# Binder edits against a YdhG-like domain-containing protein

The target is a YdhG-like domain-containing protein from an unclassified Chloroflexota bacterium; the sequence shown may be one domain of it.

Target sequence: MPTPASVEEYIAALPEAQRGPLQQLRAAVVGAAPEATEVITYQMPGLRLDDRFLVSYAAYRRHYSLFPASDAVVETLGDEVRPYLAGRGTIRFPADRPIPVDLVRRIVEVRLREHAAHGRRR

Starting binder, the first template: DELEEILKELEKELDEAFNEMFEVMKEIQEVKEEIYKKKKSGSGSGSKSEVKKEVRIIERLEKNIKILIKKAAYIEKKIDKVEEAIEAKDDQ

Here is the predicted structure of the unmutated complex.
């Protein structure tokens, strides 16, 4: 798939079954960080805040991914996020179930606090 | 059944490729944060050589991302063929 020029192009190129769920994921991510800007990086949608990376997400064959599962995300959300952790920094939501949008919102909120702490401490 | 085992192996390979891709993305973000801190702190003249080295590291890591994207696409094509073979077998 060529690199989409926008998140809308990314979604339009998905198989139809994935478009609804990915739009729900997008809405939860964008809604939790209204001051962030939507971008495409490495062929996947994401958010930047103050020109710094905040989150990215994507649709795959059997799951939807949300990145990153930072140490702060894992420590703060604990057992609520642990079933979805994959590898060493990714969150995966199985495609055969609804995306837990309230959890997505809370993940992004942790990322926002983490982002603010880095800017404030210096 | 043999086809289903091949499918499971391919799906494992695909998962590993995605995990590696996100590990490289994590490393890229860490290096970008170091560059950001140097620019924000106002120590830029003393950091120019260090930032140039960090940019080269990011460029190398971005090449790895592109390789992993291509690898994942190739594995997905193999999965498609195996799934087609499974469907053809089930239709008999």
């Amino acid at each position: 798939m060529p690199t989409p020029a926008s998140v809308e192009e990314y979604i339009a190129a998905l198989p139809e079954a994935q478009r609804g769920p990915l739009q729900q994921l997008r809405a939860a991510v964008v809604g939790a960080a209204p001051e962030a800007t939507e971008v495409i990086t490495y062929q996947m949608p994401g958010l930047r805040l103050d020109d710094r990376f905040l989150v990215s997400y994507a649709a795959y064959r059997r799951h939807y991914s949300l990145f990153p599962a930072s140490d702060a995300v894992v420590e703060t959300l604990g057992d609520e996020v642990r079933p979805y952790l994959a590898g060493r920094g990714t969150i995966r939501f199985p495609a055969d179930r609804p995306i837990p949008v309230d959890l997505v919102r809370r993940i992004v909120e942790v990322r926002l606090r983490e982002h603010a702490a880095h800017g404030r401490r210096r | 059944d043999e086809l289903e085992e091949i499918l499971k192996e391919l799906e494992k390979e695909l998962d590993e490729a995605f995990n590696e891709m996100f590990e490289v993305m994590k490393e890229i973000q860490e290096v970008k944060e170091e560059i950001y801190k140097k620019k924000k702190s106002g120590s830029g003249s003393g950091s120019k050589s260090e930032v140039k080295k960090e940019v080269r590291i990011i460029e190398r890591l971005e090449k790895n991302i592109k390789i992993l994207i291509k690898k994942a696409a190739y594995i997905e094509k193999k999965i498609d063929k195996v799934e087609e073979a499974i469907e053809a077998k089930d239709d008999q």

Every structure and every binding effect described here is computed from predicted structures; none has been measured.

## I65L and E76V

Q: How would binding to the target shift if the binder took on I65L and E76V?

A: It would probably weaken, so the template stays as it is. Both positions are on the binder's helix 2. In the template, I65 rests against the target's Y42, and E76 lies at the edge of the target's R61, with little contact. The mutant has no reliably predicted placement, so its new contacts can't be read. I65L is a mild swap between greasy side chains, while E76V removes a negative charge near an arginine. That loss may matter, but the pair was not separated.

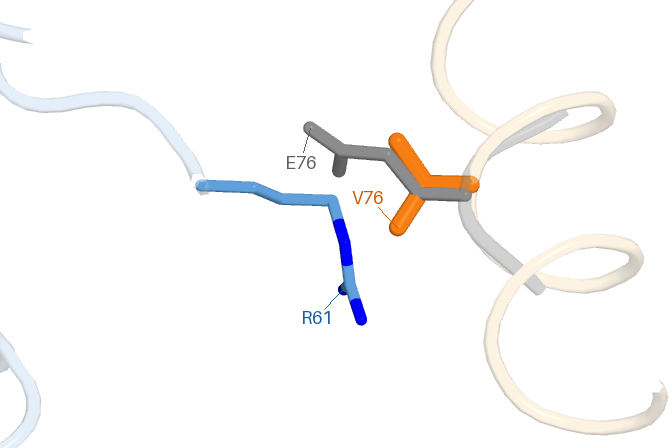
Close-up of E76V near the target's R61, with the old side chain in gray, the new one in orange and the target in blue. These views use one predicted model apiece and draw its polar contacts as dashes; the text follows the consensus of the predictions, so the two can differ.

## F18W and I28L

Q: In a hypothetical where the template acquires F18W and I28L, which direction would binding move?

A: Downward, most likely, and neither edit is kept. Both residues are on helix 1. F18 packs against the target's Y60; in the mutant, W18 sits against M44 and F67 instead. I28 only grazes Y42, and L28 has no lasting contact. The binder also shifts, losing the salt bridge from E11 to R62 and the hydrogen bond from E62 to Y42, though Q29 gains one to the backbone of D51. The larger ring may not fit where F18 sat, but I28L could share the blame.

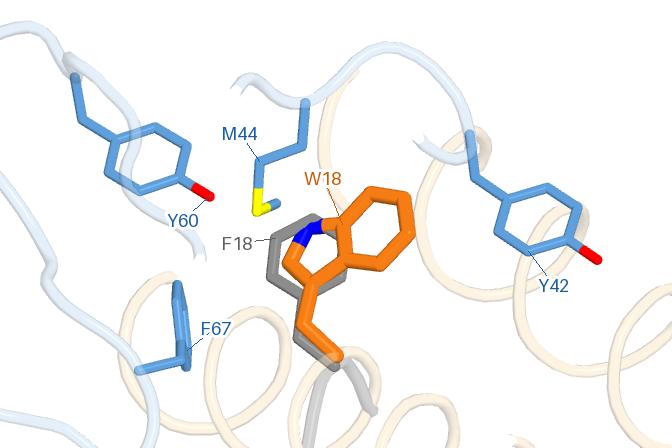
Close-up of F18W with the target's Y42, M44, Y60 and F67.

## F18Y and E76Y

Q: What happens to binding in the F18Y and E76Y variant?

A: It likely goes down, and the template is unchanged. Y18 leaves Y60 for Y42, M44 and F67, and its side chain hydrogen-bonds to the backbone of Y42. On helix 2, Y76 gives up its slight contact with R61 and lies against M1. These look like reasonable contacts, yet they belong to a different overall pose, and the contacts alone don't explain why it is predicted to bind less well. E76Y does remove a negative charge, but its share can't be isolated.

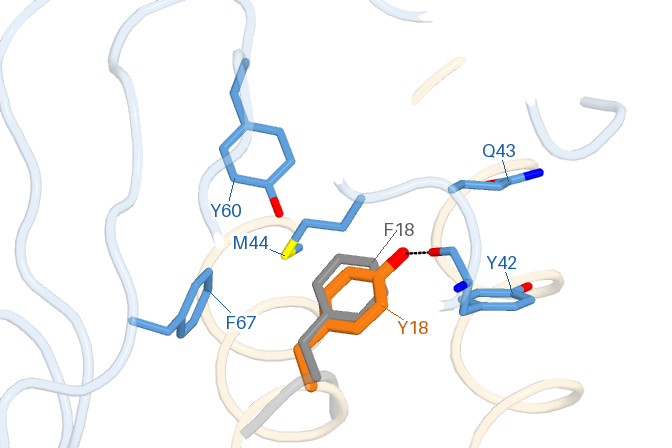
Close-up of F18Y with the target's Y42, Q43, M44, Y60 and F67.

## D15H and K37Q

Q: Do D15H and K37Q render the binder less effective at binding the target?

A: Yes, much less effective by prediction, and both are dropped. D15 and K37 are on helix 1. D15 forms a salt bridge with the target's R92, while K37 lies along R122. No dependable pose emerges for the mutant. Histidine can't supply the negative charge that aspartate offers R92, which is a likely part of the loss. K37Q changes at the same time, so the split between the two is unknown.

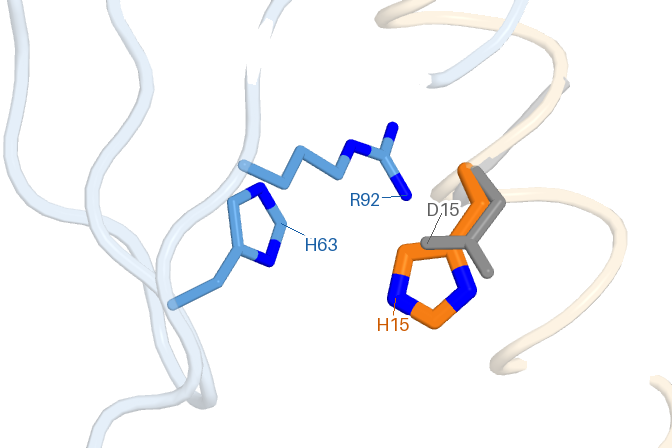
Close-up of D15H with the target's H63 and R92.

## L14F, F18W and K37Y

Q: Evaluate the effect of L14F, F18W and K37Y on the affinity of the binder for the target.

A: Predicted affinity decreases sharply, and the template keeps L14, F18 and K37. All three are on helix 1. L14 has only a light touch on R61, F18 packs against Y60, and K37 packs against R122. With the edits in place, the mutant's position on the target is too uncertain to read contacts from. Three larger aromatic groups or rings arriving together may crowd the helix, but the result doesn't say which is at fault.

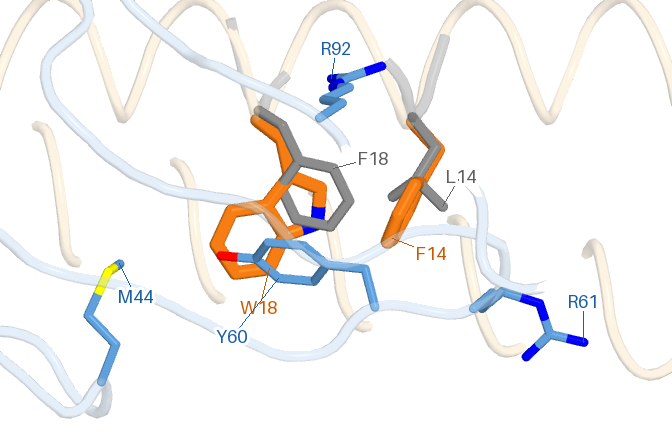
Close-up of L14F and F18W with the target's M44, Y60, R61 and R92.

## N19H, I28Y and I69L

Q: How would binding to the target shift if the binder took on N19H, I28Y and I69L?

A: It would probably weaken, so none is carried forward. N19, on helix 1, packs against the target's G87 and hydrogen-bonds to R92; H19 sits against R88 instead. Y28 gains no steady contact, and on helix 2 the residue at 69 moves from Q43 to Y42. As the pose shifts, E11 loses its salt bridge with R62. The lost hydrogen bond to R92 is a plausible cost of N19H, though the other edits may contribute.

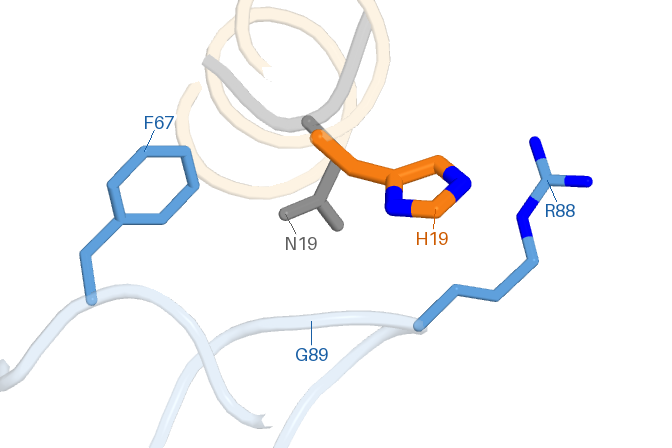
Close-up of N19H with the target's F67, R88 and G89.

## F22V and K37Q

Q: In a hypothetical where the template acquires F22V and K37Q, which direction would binding move?

A: Downward, most likely, and the template stands. F22, on helix 1, is a hub: it packs against the target's M44, Y60, F67 and T90. V22 keeps only F67. Q37 loses its steady contact with R122, and E62 loses its hydrogen bond to Y42. Valine is smaller and has no ring, so it probably can't fill the space phenylalanine does, but K37Q may add to the loss.

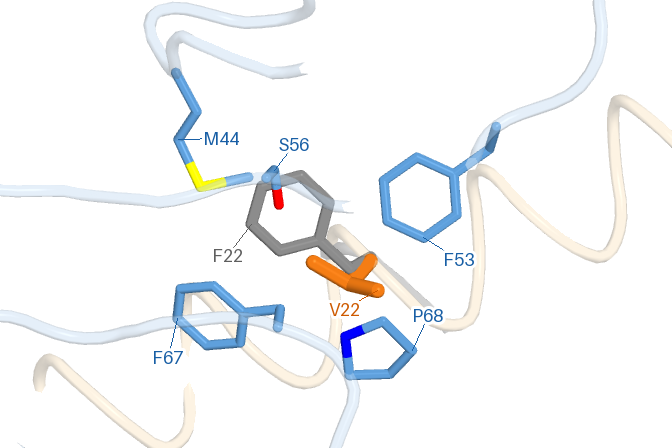
Close-up of F22V with the target's M44, F53, S56, F67 and P68.

## F18E and K77A

Q: What happens to binding in the F18E and K77A variant?

A: It likely goes up, and both edits join the template. F18 packs only against the target's Y60. E18 keeps that contact and adds H63, with hydrogen bonds to H63 and S65 and a salt bridge with R92. K77, on helix 2, has no steady contact before or after. The design gives up the salt bridge from E83 to R62. A negative, polar side chain plausibly suits this polar, positively charged patch better than a ring does, though K77A is not tested alone.

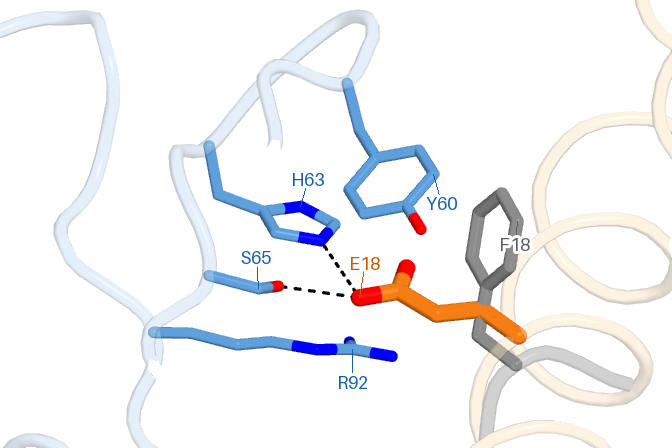
Close-up of F18E with the target's Y60, H63, S65 and R92.

## E18D and I69V

Q: Do E18D and I69V render the binder less effective at binding the target?

A: Yes, less effective by prediction, so the template keeps E18 and I69. D18 holds the salt bridge with the target's R92 but loses the hydrogen bonds to H63 and S65 and the packing on Y60. V69 keeps Q43 and loses Y42. F22 also moves, from M44 and Y60 toward P68, R88 and G89. Aspartate has the same charge as glutamate on a shorter side chain, so reach is a likely issue, with I69V as a possible second cause.

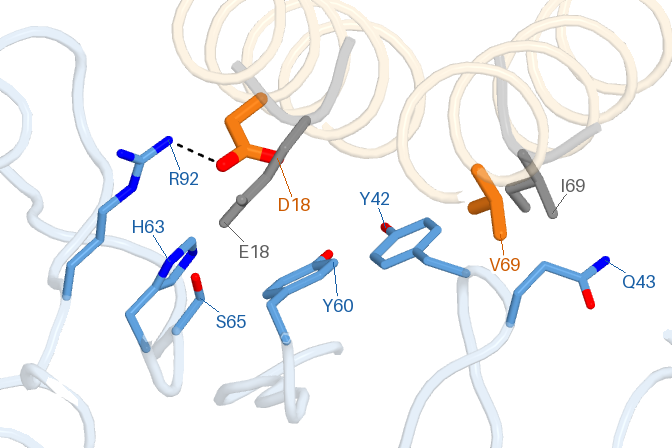
Close-up of E18D and I69V with the target's Y42, Q43, Y60, H63, S65 and R92.

## K32E and I69L

Q: Evaluate the effect of K32E and I69L on the affinity of the binder for the target.

A: Predicted affinity increases, and both edits enter the template. K32, on helix 1, has no steady contact; E32 forms a salt bridge with the target's R48. L69 keeps Q43 and loses Y42. The pose shifts: E18 trades its hydrogen bond to H63 for one to Y60, and E11 loses its salt bridge with R62. Swapping a positive charge for a negative one near an arginine is the likelier source of the gain, but I69L is not ruled out.

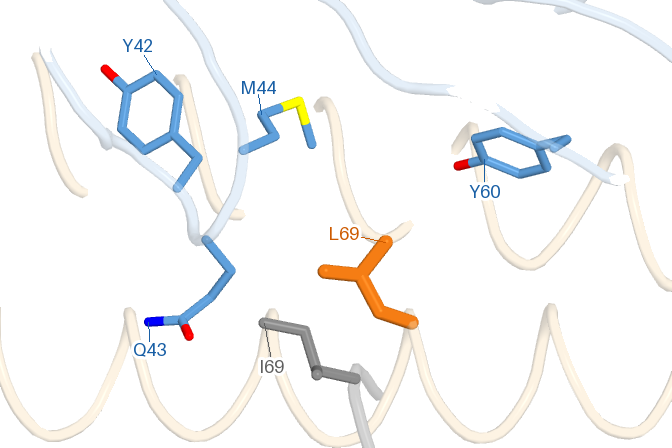
Close-up of I69L with the target's Y42, Q43, M44 and Y60.

## E18R, M25G and K70T

Q: How would binding to the target shift if the binder took on E18R, M25G and K70T?

A: It would probably weaken greatly, and the template is untouched. R18 loses the salt bridge with the target's R92 and the hydrogen bond to S65, though it still hydrogen-bonds to Y60. M25, on helix 1, packs against Y42, M44 and F67, while G25 only grazes Y42. On helix 2, T70 loses a faint contact with M1. The pose is a different one. A positive charge near R92 and a missing greasy side chain both look costly, but they can't be told apart here.

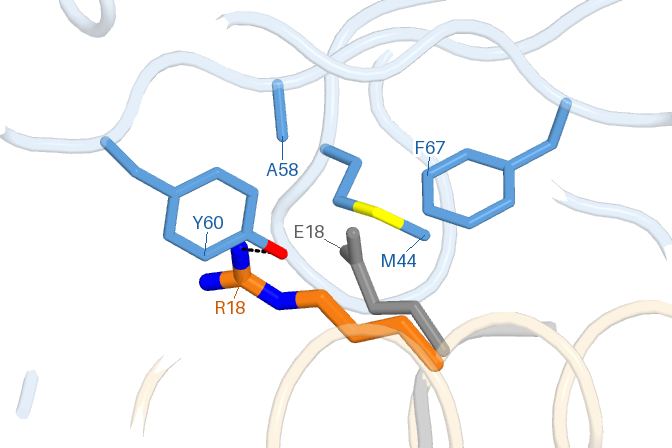
Close-up of E18R with the target's M44, A58, Y60 and F67.

## K66Y and E76F

Q: In a hypothetical where the template acquires K66Y and E76F, which direction would binding move?

A: Steeply downward, most likely, and neither edit is adopted. Both positions are on helix 2. K66 packs against the target's Q43 and hydrogen-bonds to the backbone of M1; Y66 keeps only Q43. E76 now packs against Y60 and R61 and hydrogen-bonds to the backbone of R61. F76 keeps the packing, adds H63 and loses the hydrogen bond. Extra ring contact seems not to repay the lost polar ones, whichever edit costs more.

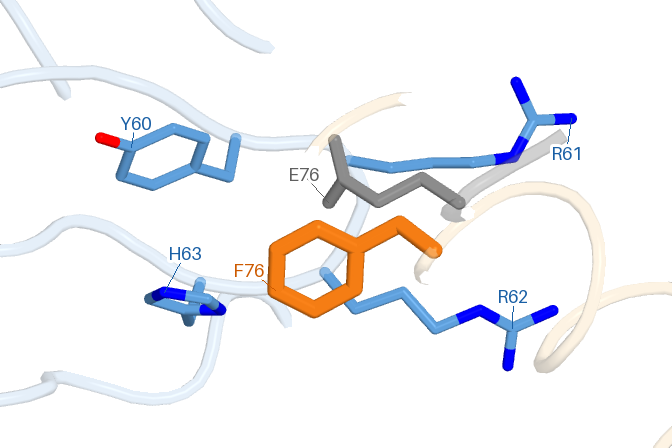
Close-up of E76F with the target's Y60, R61, R62 and H63.

## L14T and E32W

Q: What happens to binding in the L14T and E32W variant?

A: It likely goes down, so L14 and E32 remain in the template. L14 lightly touches the target's H63 and R92, and T14 has no steady contact. W32 loses the salt bridge with R48 and finds nothing lasting in its place. E11 regains its salt bridge with R62, yet the mutant is still predicted to be worse. Losing the charge opposite R48 is a reasonable explanation, with L14T a possible contributor.

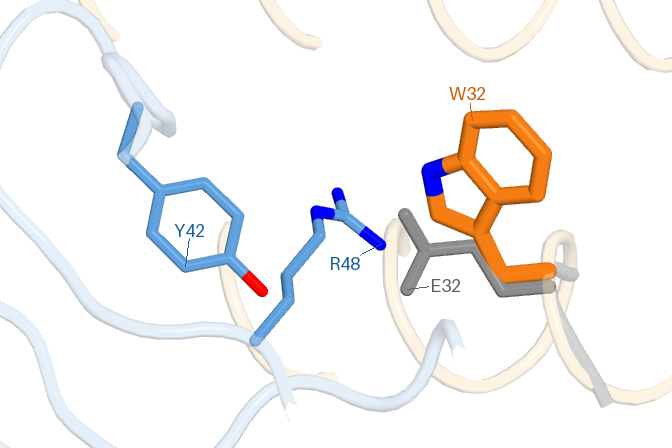
Close-up of E32W with the target's Y42 and R48.

## L14F, Y36R and K78Q

Q: Do L14F, Y36R and K78Q render the binder less effective at binding the target?

A: No, more effective by prediction, and all three join the template. F14 packs against the target's Y60, H63 and R92, where L14 had only a light touch. Y36, also on helix 1, packs against R122; R36 instead packs against R52 and hydrogen-bonds to the backbone of D51, despite the like charge of R52 close by. K78, on helix 2, has no steady contact before or after. The broader contact of the ring at 14 may help, but the edits come as a set.

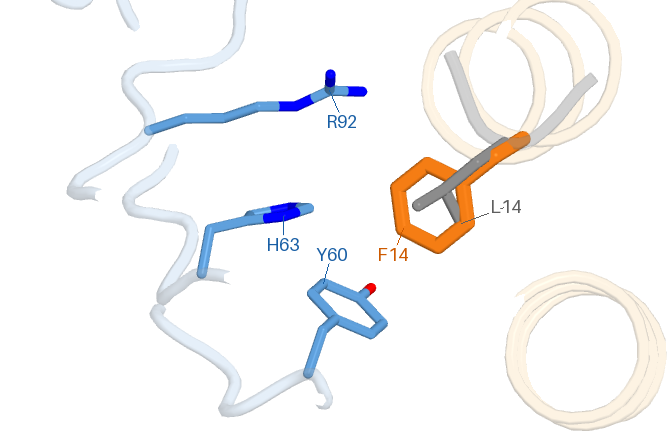
Close-up of L14F with the target's Y60, H63 and R92.

## E32T, D80W and E83R

Q: Evaluate the effect of E32T, D80W and E83R on the affinity of the binder for the target.

A: Predicted affinity decreases, and the template keeps all three acids. E32 pairs with the target's R48, while D80 and E83 on helix 2 pair with R61 and R62. T32 and R83 have no steady contact, and W80 packs against R62. The salt bridge from E11 to R62 goes too. Removing three negative charges that face arginines probably explains the drop, without showing which matters most.

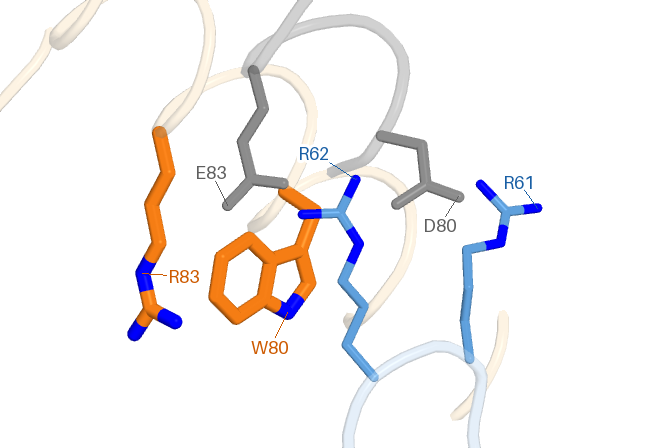
Close-up of D80W and E83R with the target's R61 and R62.

## M25P, E76S and E83P

Q: How would binding to the target shift if the binder took on M25P, E76S and E83P?

A: It would probably weaken greatly, and the template is unchanged. M25 packs against the target's Y42, M44 and F67, E76 hydrogen-bonds to the backbone of R61 and R62, and E83 pairs with R62. The mutant has no trustworthy pose. Proline tends to disrupt helices, and here it enters both of them, a likely problem on top of the lost contacts. The effect of E76S is hidden within the set.

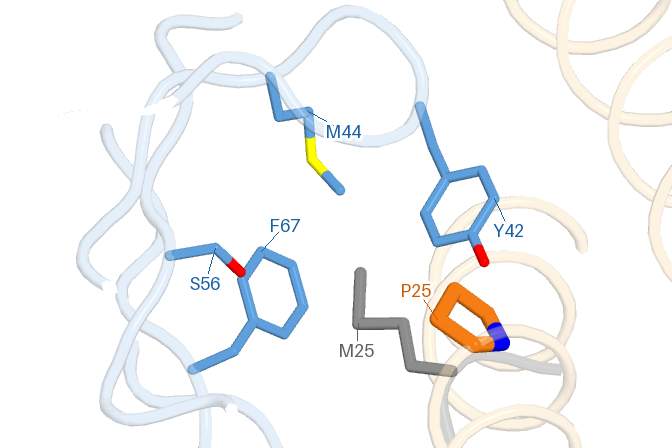
Close-up of M25P with the target's Y42, M44, S56 and F67.

## E18H, M25W and K66N

Q: In a hypothetical where the template acquires E18H, M25W and K66N, which direction would binding move?

A: Far downward, most likely, and none is kept. E18 forms a salt bridge with the target's R92, hydrogen-bonds to S65 and packs against F67 and T90. M25 packs against Y42, M44 and F67, and K66 hydrogen-bonds to the backbone of M1. The mutant's placement can't be predicted with confidence. Histidine lacks glutamate's negative charge for R92, a plausible loss, but the other two edits also alter contact positions.

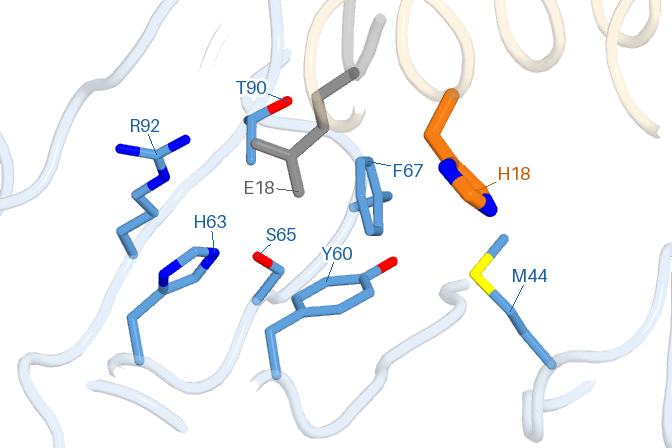
Close-up of E18H with the target's M44, Y60, H63, S65, F67, T90 and R92.

## The final design

The best design is the last template. It carries L14F, F18E, K32E, Y36R, I69L, K77A and K78Q, and is predicted to bind far better than the starting binder, with a confidently modelled interface.

Final binder: DELEEILKELEKEFDEAENEMFEVMKEIQEVEEEIRKKKKSGSGSGSKSEVKKEVRIIERLEKNIKILLKKAAYIEAQIDKVEEAIEAKDDQ

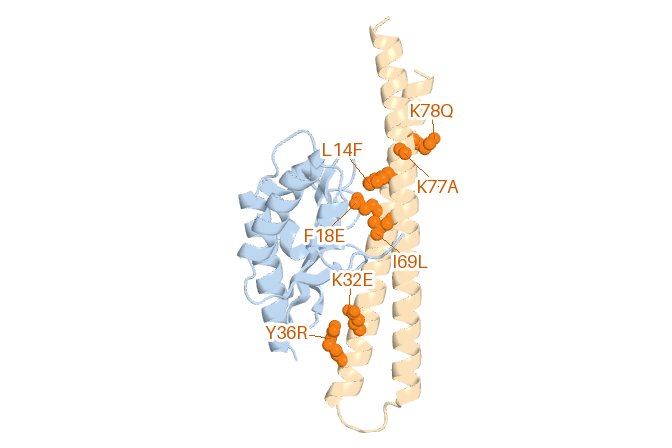
The whole final complex, with the target in pale blue, the binder in pale orange and the side chains that differ from the start as orange spheres.

## What this target wants from a binder

The target's face is rich in arginines, and the predictions favor acids opposite them. In the final model, E11 and E83 pair with R62, D15 and E18 with R92, E23 with R88, E32 with R48, E33 with R52, and D80 with R61. Position 18 is the most explored: tryptophan, tyrosine, aspartate, arginine and histidine all appear in mutants predicted to be worse, while glutamate arrives with a gain. Charge and length both seem to count, though every test there included other edits. At 32, glutamate comes with a gain, and its replacement by tryptophan or threonine with a loss.

Between the charges, the predictions favor greasy side chains that fill space. M25 meets Y42, M44 and F67, and glycine, proline and tryptophan there all fall in strongly weakened mutants. F22 is best left large and aromatic, as far as its one test with valine shows. Phenylalanine at 14 is less certain, since it appears in one much weaker mutant and one better one. Leucine at 69 is equally mixed.

On helix 2, K66 and E76 reach the target's backbone near M1 and near R61 and R62, and every mutant that changes either is predicted to be weaker. The predictions advise against losing acids that face arginines, placing proline in the helices, or trading polar contacts for bulk. Since no edit was tested alone, these are leanings rather than rules.